# Fitting two helices against a DUF6916 domain

Let us start with a tyrosine. It sits on a strand of our target, a DUF6916 domain-containing protein from Nocardioides, where the third and fourth helices of an 85-residue minibinder both reach it.

Here is the target: MTMTPIRRHMEPTYSGLRPLLGSEVTVSASVLDGGGVVPLTLEYLSDPVSWGGAMTYSLRLTGPVDARLSPGRYEVVHAACSFVLSLFPVADEVLHVHYESYLSEPV

And here is the starting binder: QSFREMFRELVELFKSLSEEEFAKNLEELRERMDELKKIFEREEFKFDRKFVRNFEIAYYFFVDLVAGGLDPDLFAQFKFFLERL

Predicted complex (target, then binder):
Amino acid sequence: MTMTPIRRHMEPTYSGLRPLLGSEVTVSASVLDGGGVVPLTLEYLSDPVSWGGAMTYSLRLTGPVDARLSPGRYEVVHAACSFVLSLFPVADEVLHVHYESYLSEPV
Amino acid sequence: QSFREMFRELVELFKSLSEEEFAKNLEELRERMDELKKIFEREEFKFDRKFVRNFEIAYYFFVDLVAGGLDPDLFAQFKFFLERL
Repeated sequence: MTMTPIRRHMEPTYSGLRPLLGSEVTVSASVLDGGGVVPLTLEYLSDPVSWGGAMTYSLRLTGPVDARLSPGRYEVVHAACSFVLSLFPVADEVLHVHYESYLSEPV
Repeated sequence: QSFREMFRELVELFKSLSEEEFAKNLEELRERMDELKKIFEREEFKFDRKFVRNFEIAYYFFVDLVAGGLDPDLFAQFKFFLERL
């Protein structure tokens, strides 16, 4: 019996994201953004801030300038897992758009 | 009162409010953010790219937070964003 590979959905956590830094992921662009699969690189995580029982932080991603994503929620697909991020474009460079995602989790 | 000043005042208000205070005042906060959005649509050309993006993120975040019923995780993420604004 052959088992179909299953991509595990995960809730994004600081410890779960940290090993993925430097790797490539993909998202599906909305129809309003021209559609298609867009490669993004997970660049770095901010230092977390704890307050009131929550740990908050940001994740920086980069993607191609010719496939710019609008602000929104995206299913982000990595080779081993998938997860949902809200992506906000925060800067344009010559070849790249920088995105941030803002995240929190219980301390 | 300028748009920048109105936005700054609303951001400081958001930062000062607890989850409970935010929920209690939600209708007023929504009305103020909607008013700013209307002004922004008319005056966007006056502002540099960074300011435009900051307001757009704040607006989207606010709308998403309200639509999600003030999810505590989204509220914490919103506060984090506002503090780094």

That tyrosine is the target's Tyr102. Binder helix 3 also covers target Phe88, while helix 4 runs past target Ser104. Every structure and outcome here is computed, with nothing measured. Each trial makes substitutions in the best binder so far, which we call the reference.

## The strand around Tyr102 and Ser104

Our first trial combines F61L, L74R and Q77E. Binder Phe61 rests on target Phe88 and Tyr102, and Leu74 grazes target Arg73. Gln77 lies against target Tyr102 and Leu103 and hydrogen-bonds to Ser104. Introduce these substitutions and what you get is a decline in predicted binding. No reliable pose emerges, so we cannot single out a cause.

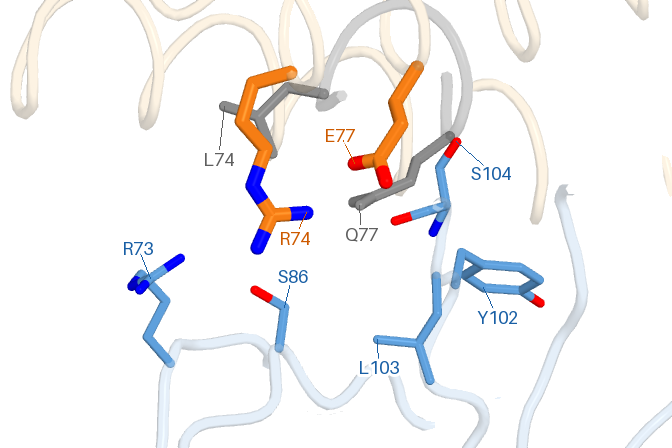
Q77E and L74R, with old side chains gray, new ones orange, and target residues including Arg73, Tyr102 and Ser104 blue. The close-ups each come from a single predicted structure, whose polar contacts are dashed; the description keeps to bonds found in a majority of the models.

Next come R53K, D73Y and A76D. Binder Arg53 contacts target Val90 and pairs with Asp92, Asp73 makes a backbone hydrogen bond to target Ser104, and Ala76 brushes target Ala54, Thr56 and Ser104. If we introduce all three, what we expect to see is looser binding. Again the binder's placement is uncertain, leaving no contacts to explain why.

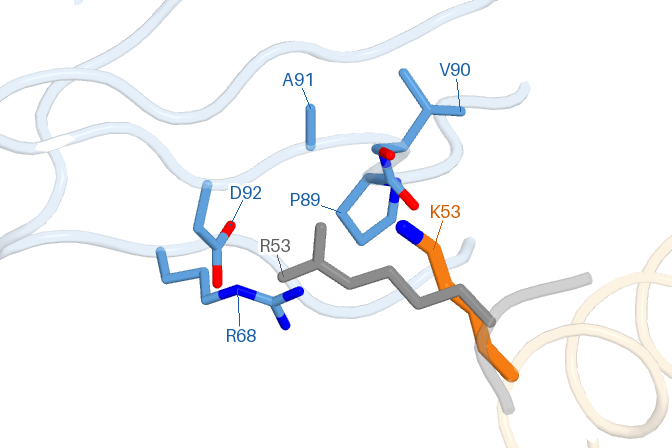
R53K beside target Arg68, Val90 and Asp92.

Now take D73K and A76I, replacing that same aspartate by target Ser104 and the alanine near Ala54. We score the variant, and the computed verdict is beneficial. Lys73 forms a salt bridge with target Glu11, and Ile76 settles on target Ala54, though binder Phe80 leaves target Val49. Either the charge pairing or the larger nonpolar surface could be helping. Both substitutions enter the reference.

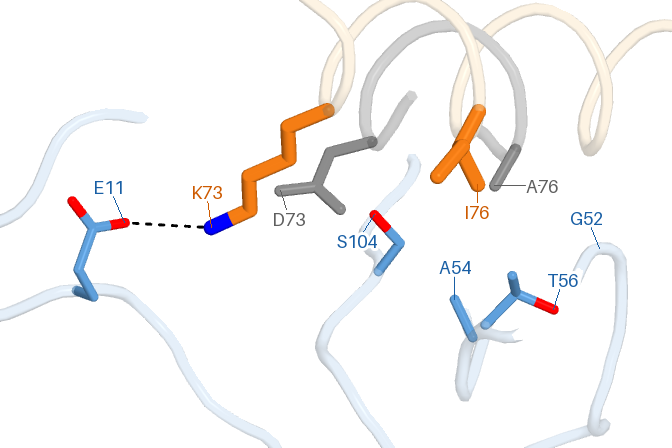
A76I and D73K with target Glu11, Ala54 and Ser104.

The following trial brings L74F, F80K and E83Q. Leu74 skims target Arg73, Phe80 lies across target Thr56, Tyr57 and Tyr102, and Glu83 leans on target Trp51. This variant should bind far less tightly than the reference. It has no dependable pose. Putting a charge where an aromatic ring nestles is plausibly costly, although that substitution is not isolated.

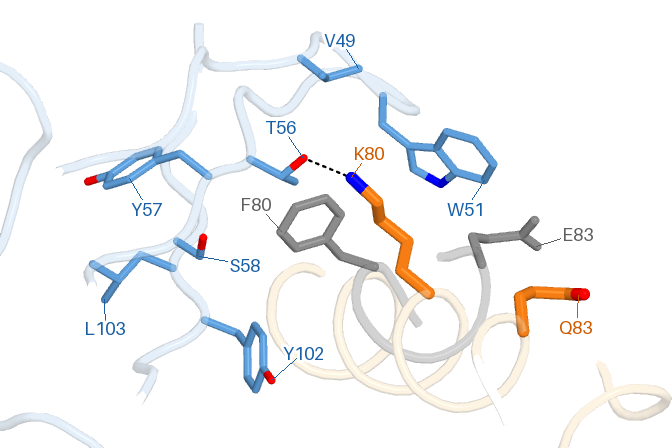
F80K and E83Q among target Trp51, Thr56, Tyr57 and Tyr102.

What about I57V with Q77R? Ile57 touches target Phe88, and Gln77 spans target Tyr102 through Ser104. Introduce the pair and you get essentially no shift in predicted binding. Valine still reaches Phe88, while arginine keeps glutamine's contacts and adds a hydrogen bond to the Ser104 backbone. Both seem able to do the old jobs, and the reference stands.

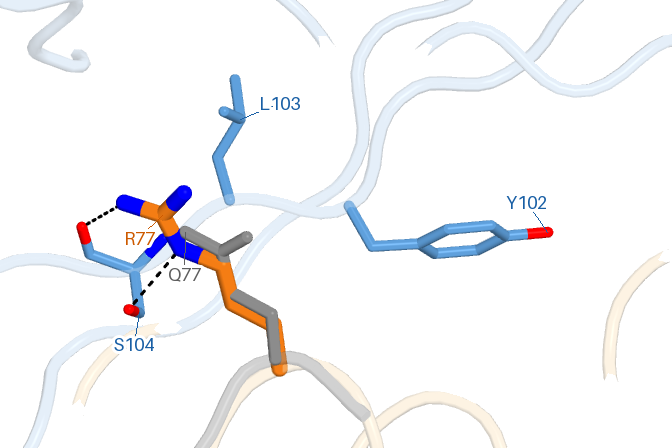
Q77R along target Tyr102, Leu103 and Ser104.

Now Q77D alone replaces the glutamine on that same stretch. If we introduce it, what we see is looser modelled binding. Asp77 hydrogen-bonds to target Ser104, as does binder Lys73, but it no longer lies against Tyr102 or Leu103. Binder Phe80 also loses Tyr102, and the salt bridges to target Arg73 and Glu11 disappear. In this setting, the added hydrogen bonds apparently fail to repay those losses.

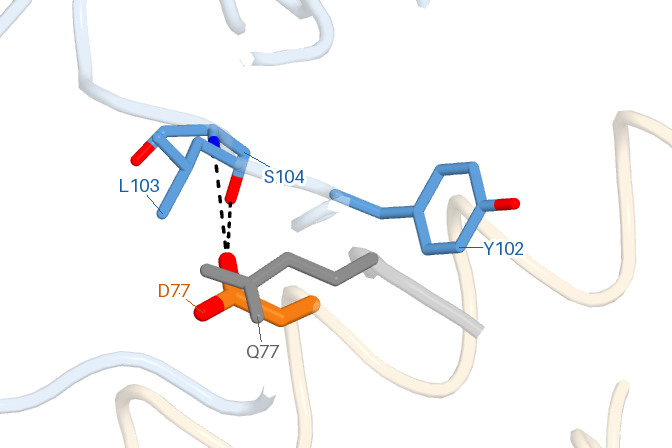
Q77D facing target Tyr102, Leu103 and Ser104.

## The Phe88 patch and its neighbours

Consider D64I with F80L. On helix 3, Asp64 forms a salt bridge with target Arg73; on helix 4, Phe80 covers target Thr56, Tyr57 and Tyr102. Once this variant is scored, the predicted verdict is strongly detrimental. It cannot be placed with confidence, and this trial alone cannot tell us whether the missing charge or the missing ring matters.

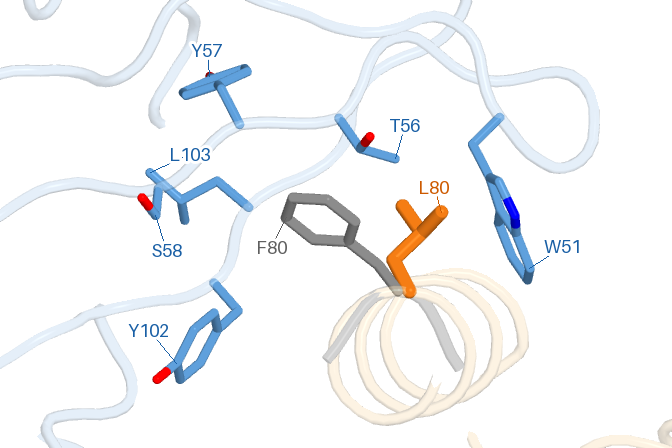
F80L, laid onto the earlier design's pose, near target Thr56, Tyr57 and Tyr102.

Take D64I by itself, again giving up the bridge to target Arg73. The variant should bind far more tightly than the reference, and it takes over that role. Ile64 fits against target Gly72, Arg73 and Phe88. An exposed salt bridge competes with water, so covering this patch with hydrocarbon may be worth more. We also learn that F80L is what spoils the previous pair.

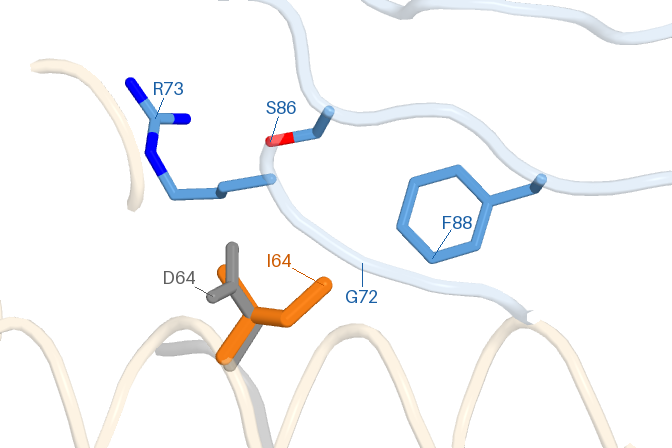
D64I with target Gly72, Arg73 and Phe88.

Next are L10V and Q77D. Leu10, in helix 1, has no lasting target contact, while Gln77 still lines target Tyr102 through Ser104. Introduce both and what you get is a steep decline in predicted binding. Asp77 keeps those partners and binder Lys73 gains a hydrogen bond to Ser104, but Ile76 loses a contact with target Trp51. Such modest changes hardly explain the drop; valine might also disturb the binder's own fold.

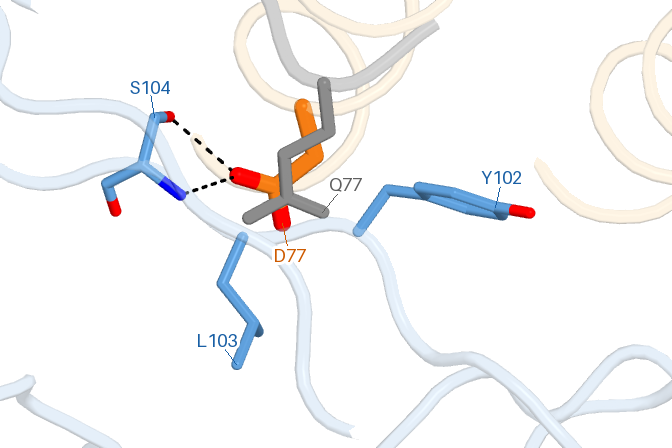
Q77D next to target Tyr102, Leu103 and Ser104.

Now we combine I57W, L74I and R84K. Ile57 sits on target Phe88, Leu74 grazes target Arg73 and Ser86, and Arg84 only brushes target Ser58, Glu100 and Tyr102. If we introduce these, we expect much looser binding. No convincing pose remains. Tryptophan may be too bulky for position 57, though its companions could contribute.

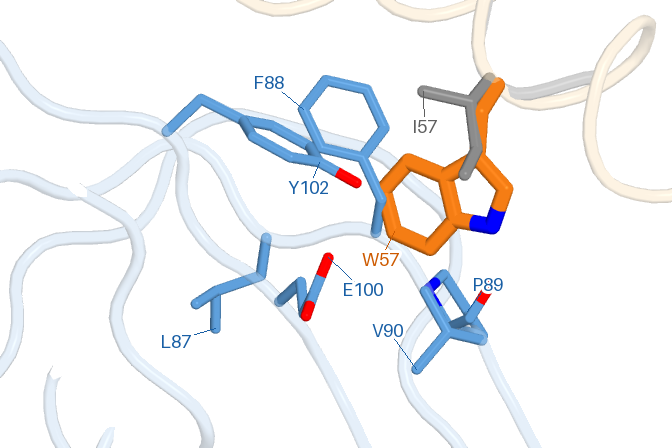
I57W, laid onto the earlier design's pose, by target Phe88, Val90 and Tyr102.

## Across the face from Trp51 to Phe88

This trial makes E19Q, A67E and E83S. Glu19 in helix 2 and Ala67 in helix 3 make no consistent target contact, while Glu83 rests on target Trp51. We score it, and the computed verdict is beneficial, so all three carry forward. Ser83 still touches Trp51, Ile76 loses its hold on that ring, and the other two stay off the interface. The contacts do not explain the gain.

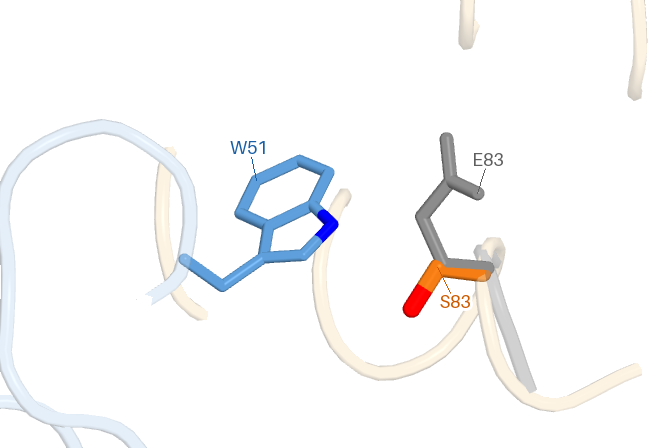
E83S beside target Trp51.

Back on helix 3, I57F alone replaces the isoleucine against target Phe88. This variant should bind far less tightly than the reference, and it finds no trustworthy pose. With valine tolerated and tryptophan part of another large loss, the likely reading is that position 57 lacks room for a ring.

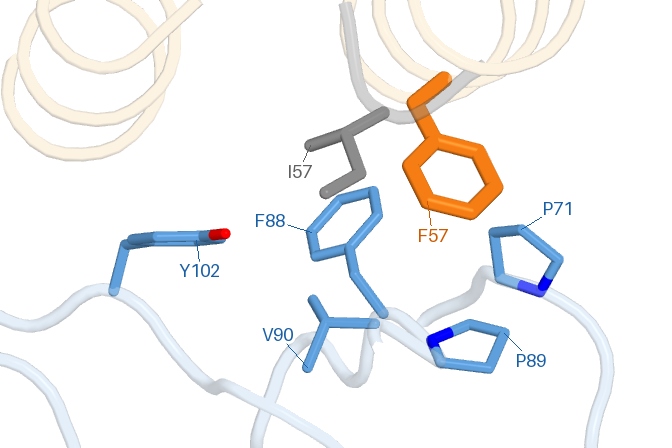
I57F near target Pro71, Phe88 and Val90.

Then come I76Y and Q77N. Ile76 lightly touches the target around Trp51, Ala54 and Ser104, and Gln77 lies along Tyr102 through Ser104. Introduce these and you get a decline in modelled binding. Yet Tyr76 hydrogen-bonds to the target backbone at Trp51, Gly52 and Ala54 and adds packing, while Asn77 bonds to the backbone at Tyr102 and Ser104. The richer contacts do not account for the result; perhaps stripping water from these polar groups costs more than the bonds return.

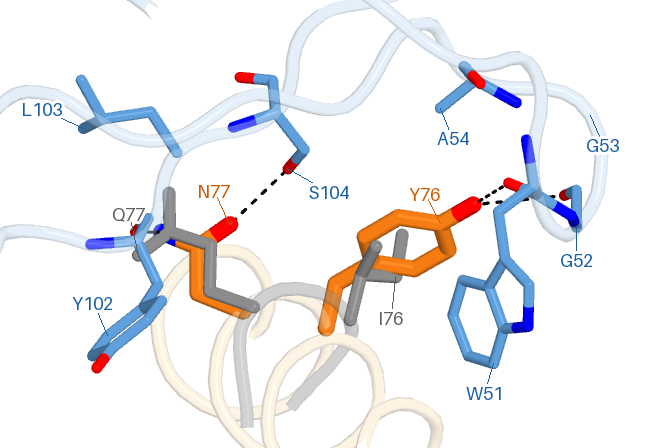
I76Y and Q77N with target Trp51, Gly52, Ala54, Tyr102 and Ser104.

Now try I64K, K73E and L74S. Ile64 covers target Gly72, Arg73 and Phe88, binder Lys73 pairs with target Glu11, and Leu74 leans on target Arg73. If we make these substitutions, what we see is much looser predicted binding. The pose is unresolved, but we can suspect lost nonpolar contact and like charges meeting: Lys64 near target Arg73, and Glu73 near target Glu11.

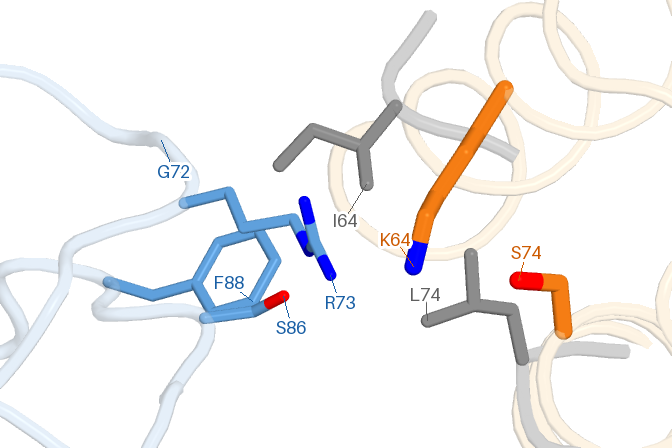
I64K and L74S facing target Gly72, Arg73 and Phe88.

## Around Tyr102 and out to the rim

Here we have Q1P, Q77D and R84L. Neither Gln1, at the binder's tip, nor Arg84 holds a steady target contact, while Gln77 still follows target Tyr102 through Ser104. Scored together, they earn a predicted verdict of beneficial and enter the reference. Leu84 now meets Tyr102, and Asp77 touches Tyr102 and Leu103 while hydrogen-bonding to Ser104. Binder Lys73 trades target Glu11 for the Ser104 backbone, Ile76 reaches Ser104, and Phe80 reaches target Trp51. Since Q77D appears in two earlier losses, Leu84 is a plausible source of the gain, though nothing isolates it.

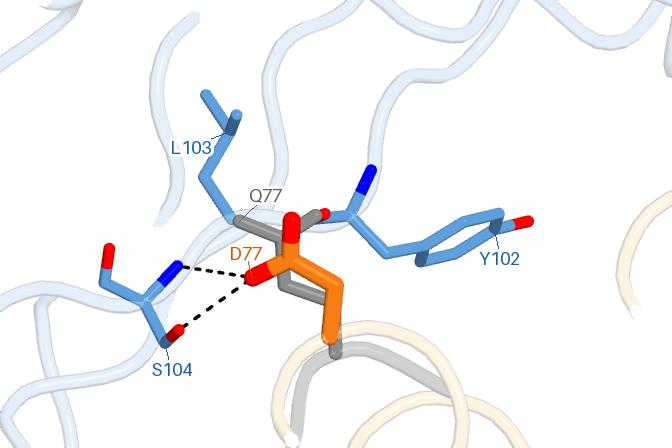
Q77D against target Tyr102, Leu103 and Ser104.

With K79M, we replace a helix 4 lysine lying on target Trp51. The variant should bind about as well as the reference, which we keep. Methionine lies on the same ring, suggesting that a flexible chain suffices here, with or without a charge.

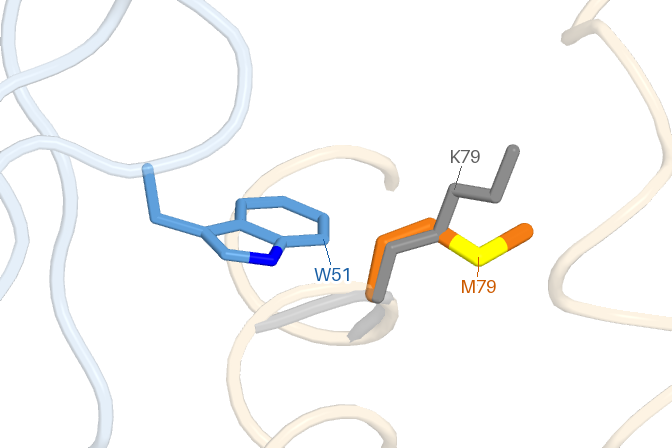
K79M alongside target Trp51.

Now consider Y60F, I64L and L84A. Tyr60 touches target Pro71, Ile64 covers target Gly72, Arg73 and Phe88, and Leu84 meets target Tyr102. Introduce these and what you get is a large decline in predicted binding. Phe60 keeps Pro71, but Leu64 loses Arg73, Ala84 falls short of the target, and binder Ile76 leaves Ser104. Thinner packing probably matters, though we cannot divide the blame.

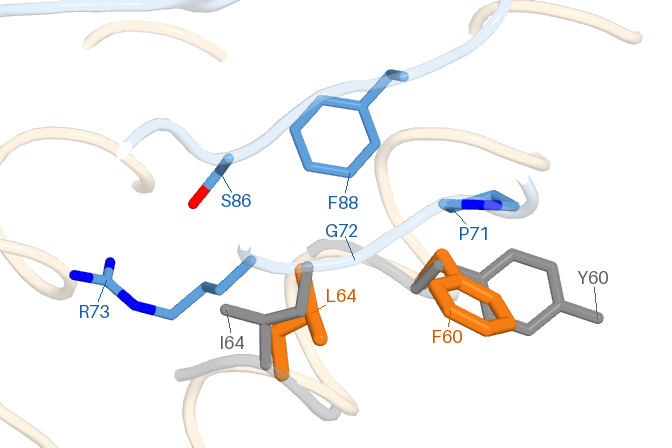
I64L and Y60F with target Pro71, Gly72, Arg73 and Phe88.

## The whole interface

The best design carries Q1P, E19Q, D64I, A67E, D73K, A76I, Q77D, E83S and R84L. Its modelled interface is confident, and it is predicted to bind far better than the starting binder.

Here is its sequence: PSFREMFRELVELFKSLSQEEFAKNLEELRERMDELKKIFEREEFKFDRKFVRNFEIAYYFFVILVEGGLDPKLFIDFKFFLSLL

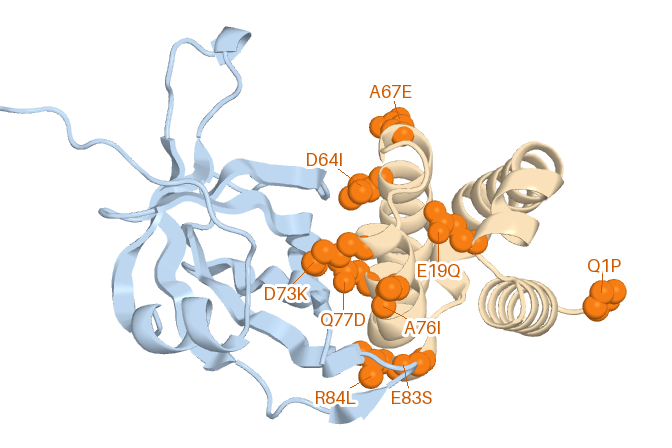
The final complex, with the target pale blue, the binder pale orange, and side chains that differ from the start as orange spheres.

So what does this target want? On binder helix 3, the predictions favor nonpolar cover for target Phe88: a compact branched side chain at 57 and, most clearly, isoleucine over aspartate at 64. Binder Tyr60 and Phe61 complete that face, although neither is tested alone.

On helix 4, they favor keeping phenylalanine at 80, which joins Phe81 and Leu84 around target Tyr102. Lys73 and Ile76 are favored as a pair, and position 79 accepts lysine or methionine against target Trp51. Position 77 suits a polar side chain that both lies along the strand and hydrogen-bonds to target Ser104. Glutamine or arginine serves, while aspartate succeeds only alongside Q1P and R84L.

The predictions argue against rings at 57, against leucine at 80 and, less certainly, against lysine at 64 or 80. They tend to favor well-fitted nonpolar contact, whereas extra hydrogen bonds alone promise no gain.